The binder covers a stretch of β-sheet and its flanking loops on a small secreted protein from Sordariomycetes fungi. The target's strands here carry small residues such as glycine, serine and threonine, with phenylalanines, a tyrosine and glutamines among and around them. A 93-residue minibinder lays its own strands across this surface.

Target sequence: MRYSPLILAGLVSFASAAPAARVSRAADGEDVPQWTIESMKRECDAADTSCAWSFGIQNNRVAGAAAVPCNFTVVAGEKPASQTDVAGIQCDFFTVSGGWSGQFGPDAGFTTLSIANFDTKLIAYPAYTDKELAGGQVVVPDRSYQPQPF

Starting binder sequence: MKLIELEQEIKVKYKGKDKTVKATVKKEIKPGDTVSWDGTVEDEDGEEIPAHYMLHLLDEDVNWVLALTLQDEDGIPTTTSDGNPNATMTASQ

Computed backbone of the complex, before any changes:
């Protein structure tokens, strides 16, 4: 089991800690990673009983194509909606899941999404902090990811 | 439901440094599903580091992707993933 290749080939993005800031630097001549997550937003009601996620998934290899819209609502269960996991959301040909974590401290909550295209066998894991999603604000700038094969 | 048990050495960036960590998974999951949880990884010195796990079990029983998210000293979550393409991937890739 242990002998996976050092998979960092599929994991290596030019994003280091936070996505996007470096990978959006087309000014230095580097290619933009293949997928861009556009206009990321999570809007929760004041009681945190319902959160509406909204973003676009752009494939930068397809000139002129519109981003695939992705909209879904997470409803509170045992945890508040902003901290409730979701799986198997269909956004056209993308399958989206998300997991929230607060293990790094009370002010360091974040959600990791998985975004998979089963037709092309590509998957990426955008992550967003509660702070940058706060108040339903749109995350700027957009972030780009190089998906890995699976 | 299938019980996935695995250990995986994964290179991560933690507190500004490259490290190799050992991730340990024991989770029940259905093929096609994703599950995530809070756990720890073990660094080269045996110290436990907090990490968020996300496991995707693909439609083939042994084809999986594991993503780890660690937070560096800047408070930014960094996600690294690894898969097992050799076991079932020859059938699916």
């Amino acid at each position: 089991m242990r002998y996976s290749p050092l998979i960092l080939a599929g994991l290596v993005s030019f994003a280091s800690a936070a996505p996007a800031a470096r990978v959006s630097r087309a000014a230095d001549g580097e290619d933009v990673p293949q997928w861009t997550i556009e206009s990321m937003k999570r809007e929760c009601d004041a009681a945190d009983t319902s959160c509406a996620w909204s973003f676009g998934i752009q494939n930068n290899r397809v000139a002129g194509a519109a981003a695939v819209p992705c909209n879904f609502t997470v409803v509170a269960g045992e945890k508040p909606a902003s901290q409730t996991d979701v799986a198997g959301i269909q956004c056209d040909f993308f399958t989206v899941s998300g997991g929230w974590s607060g293990q790094f401290g009370p002010d360091a909550g974040f959600t990791t999404l998985s975004i998979a295209n089963f037709d092309t066998k590509l998957i990426a894991y955008p992550a967003y902090t509660d702070k940058e999603l706060a108040g339903g604000q749109v995350v700027v700038p957009d972030r780009s990811y190089q998906p890995q094969p699976f | 439901m299938k019980l996935i048990e695995l250990e995986q050495e994964i290179k991560v960036k933690y507190k500004g440094k490259d490290k190799t960590v050992k991730a340990t998974v024991k989770k029940e999951i259905k093929p096609g599903d994703t599950v995530s949880w809070d756990g720890t990884v073990e660094d080269e010195d045996g110290e436990e580091i907090p990490a968020h796990y996300m496991l995707h079990l693909l439609d083939e029983d042994v084809n999986w992707v594991l993503a780890l998210t660690l937070q560096d000293e800047d408070g930014i979550p960094t996600t690294t993933s690894d898969g097992n393409p050799n076991a079932t991937m020859t059938a699916s890739q």

All structures and binding outcomes here are computed from a model's assessment of the interface, and none is measured. Each round makes a mutation in the template, meaning the best binder so far.

Round 1 tries H52D, in the binder's fourth strand, and predicted binding is far weaker. The histidine rests against the target's G99, S101 and F110 and has a backbone hydrogen bond with its Q103. With aspartate, the model cannot place the binder reliably. Burying a short, charged side chain beside a glycine and an aromatic ring is probably too costly.

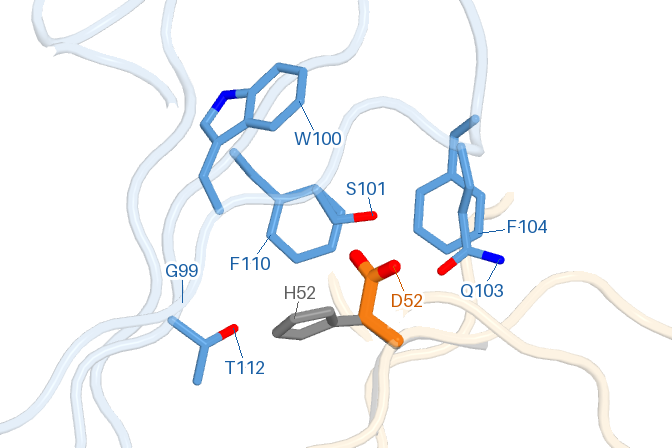
H52D near target G99, S101 and F110, with the variant laid onto the template's pose: old side chain gray, new one orange, target residues blue. Throughout, dashed lines are the polar contacts of just the one model drawn; the text follows the consensus of the predictions, so the two can differ.

In round 2, D38G in the third strand scores below the template. Aspartate hydrogen-bonds to target S101 and leans on target Q103, whereas glycine only grazes Q103. The binder moves, and its H52 loses both the contact with target G99 and the backbone bond with Q103. The aspartate may therefore help position the neighboring strand as well as its own.

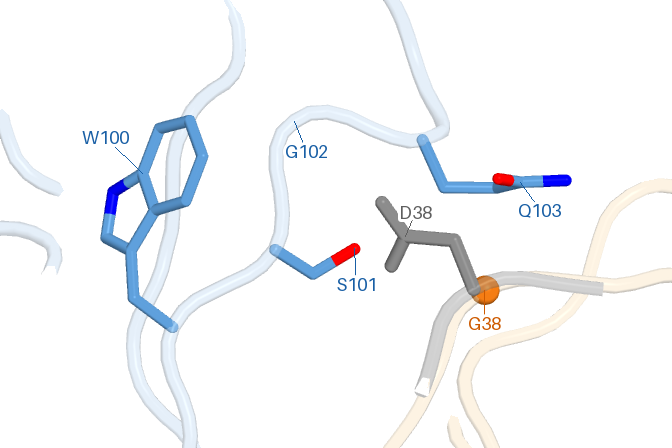
D38G beside target W100, S101, G102 and Q103.

Round 3 brings Q71F to the fifth strand, and the modelled interface deteriorates sharply. Glutamine lies against target F104, so a second aromatic ring might seem a natural partner, yet no dependable bound arrangement emerges. The site may lack room for so bulky and rigid a group.

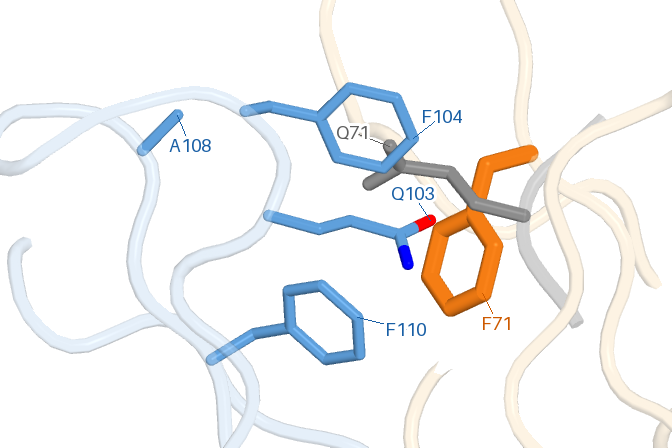
Q71F with target Q103, F104, A108 and F110.

With E7L in round 4, the prediction is essentially unchanged. Neither glutamate nor leucine keeps a lasting contact with the target from this first-strand position, although the binder settles differently. The starting design remains the template.

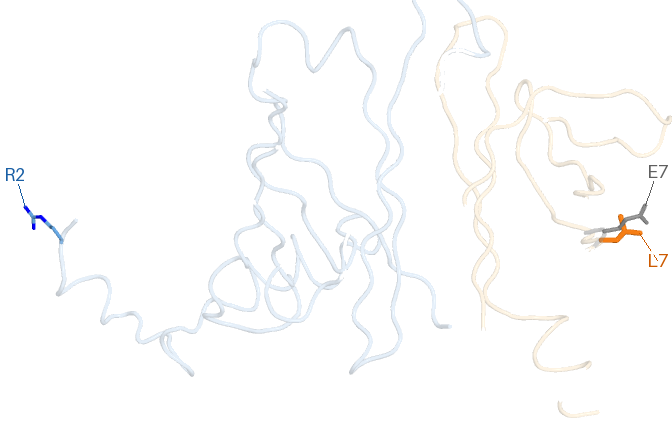
E7L with target R2.

Round 5 tests L58F, in a binder loop, and it comes out ahead in the prediction. Leucine touches the target's F118 and F150. Phenylalanine keeps both and also reaches target I123, while binder P50 slips away from target Q103. A broad ring plausibly fills this hydrophobic patch better than a smaller aliphatic group does. L58F is carried forward.

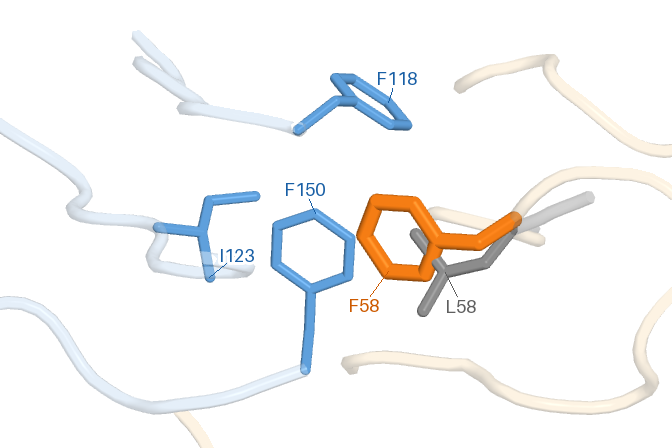
L58F among target F118, I123 and F150.

M54F, in round 6, scores about level with the new template. From the fourth strand, methionine contacts the target's G98, T112 and Y125, and phenylalanine adds its S97 and S114. Touching more residues need not help, perhaps because these additions are polar and offer little to a ring. Methionine stays.

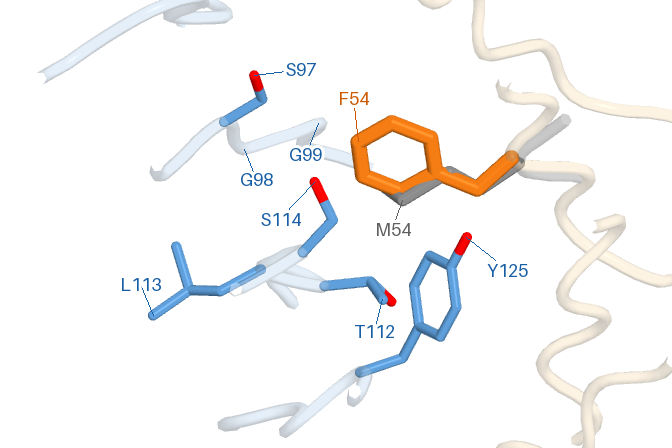
M54F with target S97, G98, T112, S114 and Y125.

Round 7 tries H52V, and predicted binding holds about steady. Valine still meets the target's S101 and F110 but gives up G99 and the backbone bond with Q103. Binder M54 also loses target G98, and binder T69 loses its hydrogen bond to target T112. An easily buried, nonpolar side chain may offset these losses, which would fit the contrast with aspartate. The mutation is not kept.

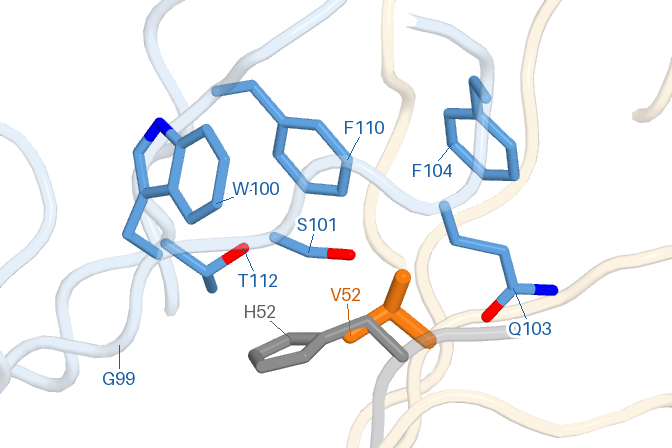
H52V near target G99, S101, Q103 and F110.

In round 8, L70E in the fifth strand falls far behind in the prediction. Leucine only brushes target F104, and glutamate has no stable partner. The binder repositions, picking up contacts that include its I76 with target T129, but its G39 and H52 lose their backbone bonds with target Q103 and its A67 leaves target Y125. Such scattered effects suggest that leucine supports the binder's own structure.

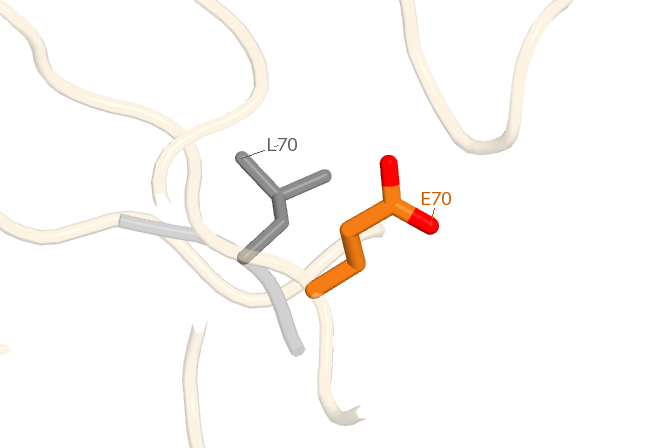
L70E, with the old binder laid onto the new pose and no target residue near enough to draw.

Round 9 makes H56F, in the fourth strand, with little effect on predicted binding. In the current template, histidine hydrogen-bonds to the target's S114 and Y125 and sits against its I123 and Y125. Phenylalanine instead contacts target F118, I123 and F150, while binder F58 loses I123. This looks like an even trade of hydrogen bonds for hydrophobic contact, and histidine is retained.

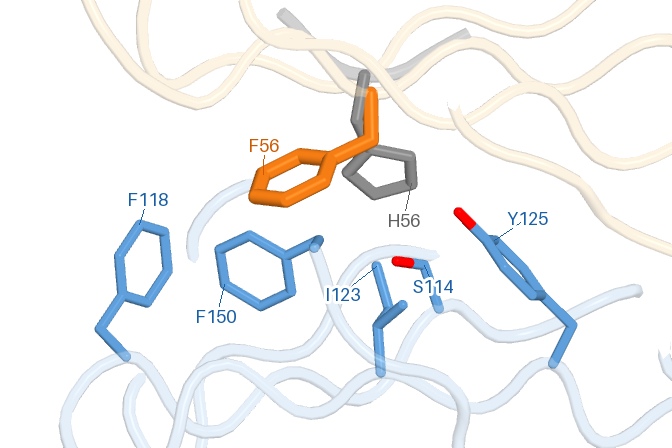
H56F amid target S114, F118, I123, Y125 and F150.

H52F, in round 10, is predicted to strengthen binding. Phenylalanine preserves histidine's contacts with the target's G99, S101 and F110 and the backbone bond with Q103, and it extends to target W100 and T112. Binder T79 also gains a hydrogen bond to the backbone of target Y125.

Glycine leaves open space on the face of a sheet, and a flat, nonpolar ring seems well suited to covering it. On that reading, valine has suitable chemistry but too little reach, and aspartate lacks both. H52F joins L58F in the template.

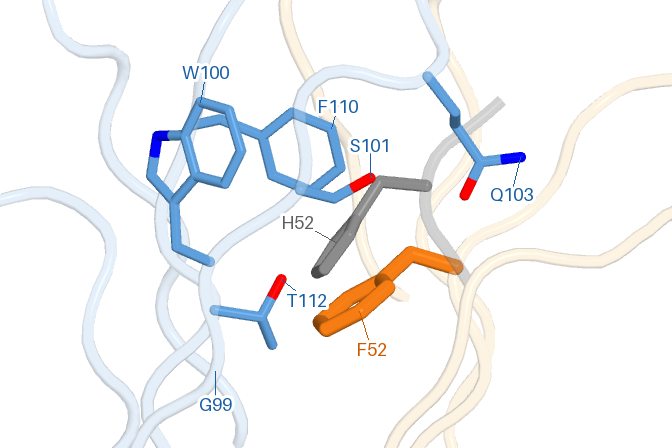
H52F with target G99, W100, S101, F110 and T112.

Round 11 introduces P77L in the sixth strand and scores much the same as the template. Proline nestles against the target's F110, A127 and T129, while leucine makes no persistent contact. Binder I76 steps in, reaching target F104, F110 and A127, which may compensate both for this and for binder T79 and V65 losing target Y125 and I123, respectively. Proline is kept.

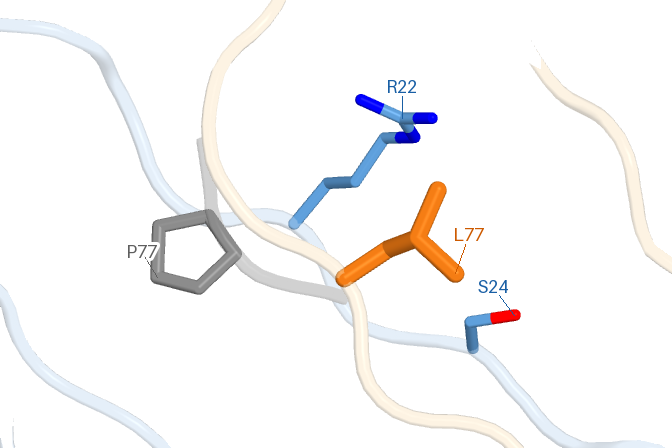
P77L with target R22 and S24, the old binder laid onto the new pose.

With L70Q in round 12, predicted binding is much weaker. The faint contact with target F104 disappears, and the binder adopts a different placement. Glutamine is neutral, so charge alone cannot account for both this result and L70E. The likelier common cause is the loss of a hydrophobic side chain.

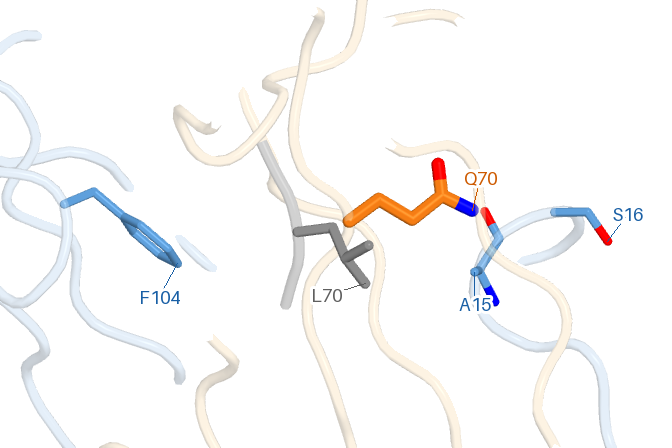
L70Q with target A15, S16 and F104.

Round 13 tests D38Y, which scores far below the template. Aspartate's hydrogen bond to target S101 and contact with target Q103 give way to a complex the model cannot settle on. Tyrosine may be too large here. Together with the glycine result, this suggests a need for a compact side chain that can accept a hydrogen bond.

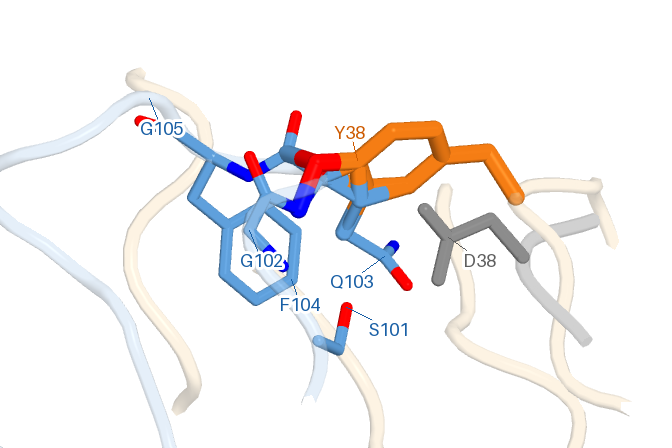
D38Y beside target S101, Q103 and F104.

T78H, in round 14, leaves the prediction about where it was. Neither side chain engages the target consistently from this sixth-strand position. At target Q103, a hydrogen bond from binder D38 replaces the backbone bond from binder G39, and binder T79 loses its bond to target Y125. The template is unchanged.

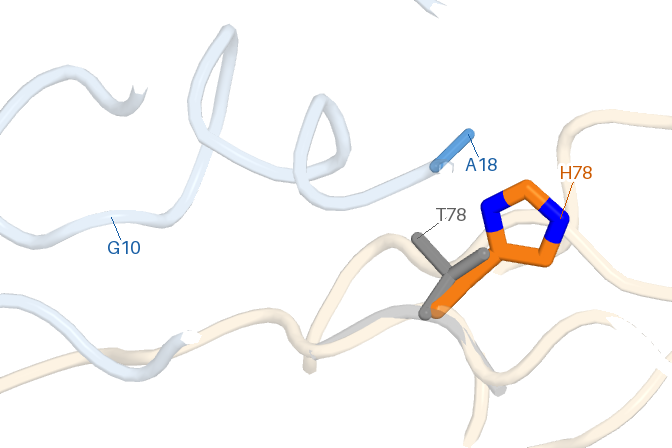
T78H with target G10 and A18.

Round 15 makes Q71E, and the modelled interface improves. Glutamate lies against target F104 just as glutamine does. As the binder adjusts, its P50 regains target Q103 and its F58 loses target I123. Unlike phenylalanine, glutamate keeps glutamine's size and flexibility, but the contacts do not explain why the charge helps. Q71E is carried forward.

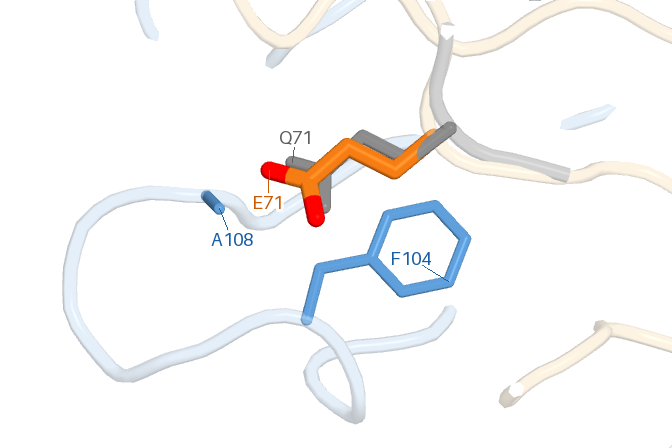
Q71E next to target F104 and A108.

In round 16, A51L in the fourth strand is predicted to weaken binding greatly. The position keeps its backbone hydrogen bond with target Q103, but the neighboring binder F52 loses its own. Farther off, binder V65 leaves target I123, and binder T79 loses its bond to target Y125. The extra bulk probably disturbs how the two sheets seat together.

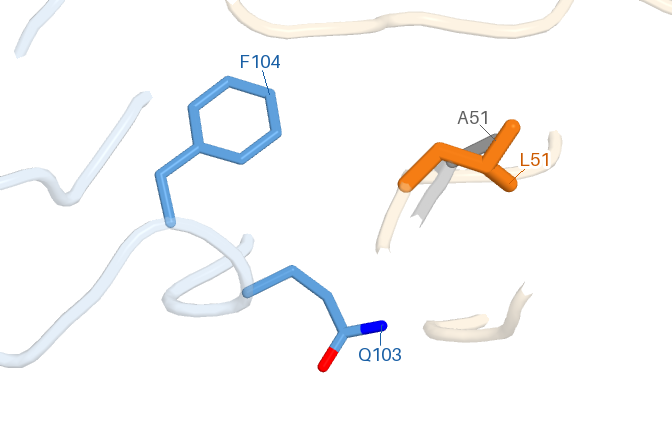
A51L beside target Q103 and F104.

Round 17 tries E71P, and it comes out behind in the prediction. Proline still touches target F104, and binder F58 even recovers target I123, so lost contacts offer no explanation. Proline restricts the backbone and lacks an amide hydrogen, which may strain the strand, and it also removes the charge. Glutamate stays.

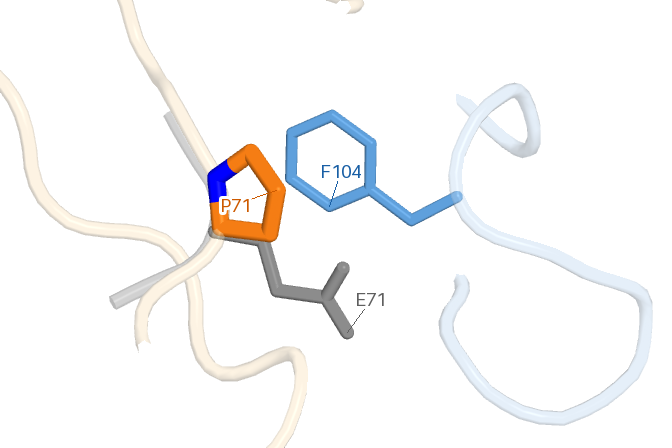
E71P next to target F104.

L70V, in round 18, scores on a par with the template and is not adopted. Valine, like leucine, only skims target F104. Binder V65 gains target Q148, while binder S81 loses its hydrogen bond to that residue. Binder G39 and F52 lose their backbone bonds with target Q103, so the same losses are unlikely to explain L70E by themselves. Staying hydrophobic appears to be what matters at this position.

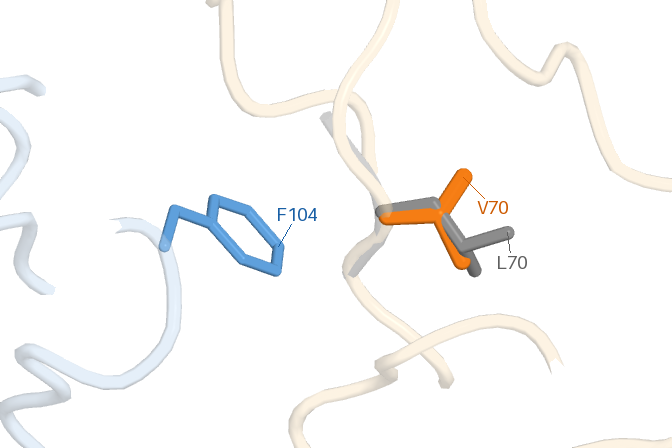
L70V near target F104.

The best design overall is H52F + L58F + Q71E, with each mutation having come out ahead in its own round. Its predicted binding is far stronger than that of the starting design, and its interface is modelled with confidence.

Final binder sequence: MKLIELEQEIKVKYKGKDKTVKATVKKEIKPGDTVSWDGTVEDEDGEEIPAFYMLHLFDEDVNWVLALTLEDEDGIPTTTSDGNPNATMTASQ

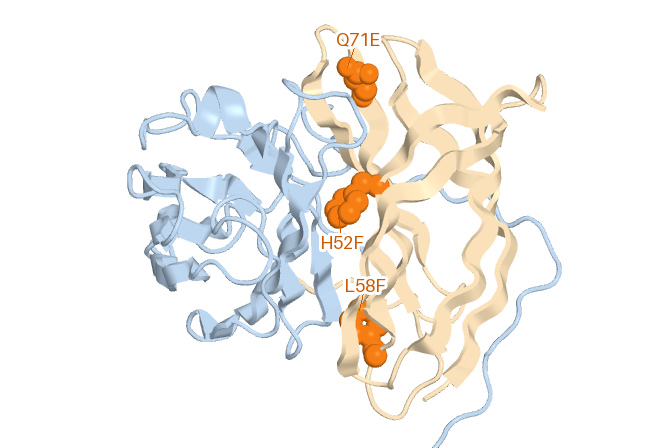
The final complex, target pale blue and binder pale orange, with the side chains of H52F + L58F + Q71E as orange spheres.

For this target, the predictions favor aromatic rings at two binder positions: 52, over the target's G99, W100, F110 and T112, and 58, against its F118 and F150. Around the target loop bearing Q103 and F104, they favor a binder with a compact, hydrogen-bonding aspartate at 38, a small alanine at 51 and glutamate at 71. Binder M54, H56, V65, A67 and T79 surround target Y125, and phenylalanine at 54 or 56 brings no clear predicted gain.

Binder position 70 fares best with a hydrophobic side chain such as leucine or valine, despite hardly meeting the target. The predictions argue against glutamate or glutamine there, aspartate at 52, glycine or tyrosine at 38, leucine's bulk at 51, and phenylalanine or proline at 71.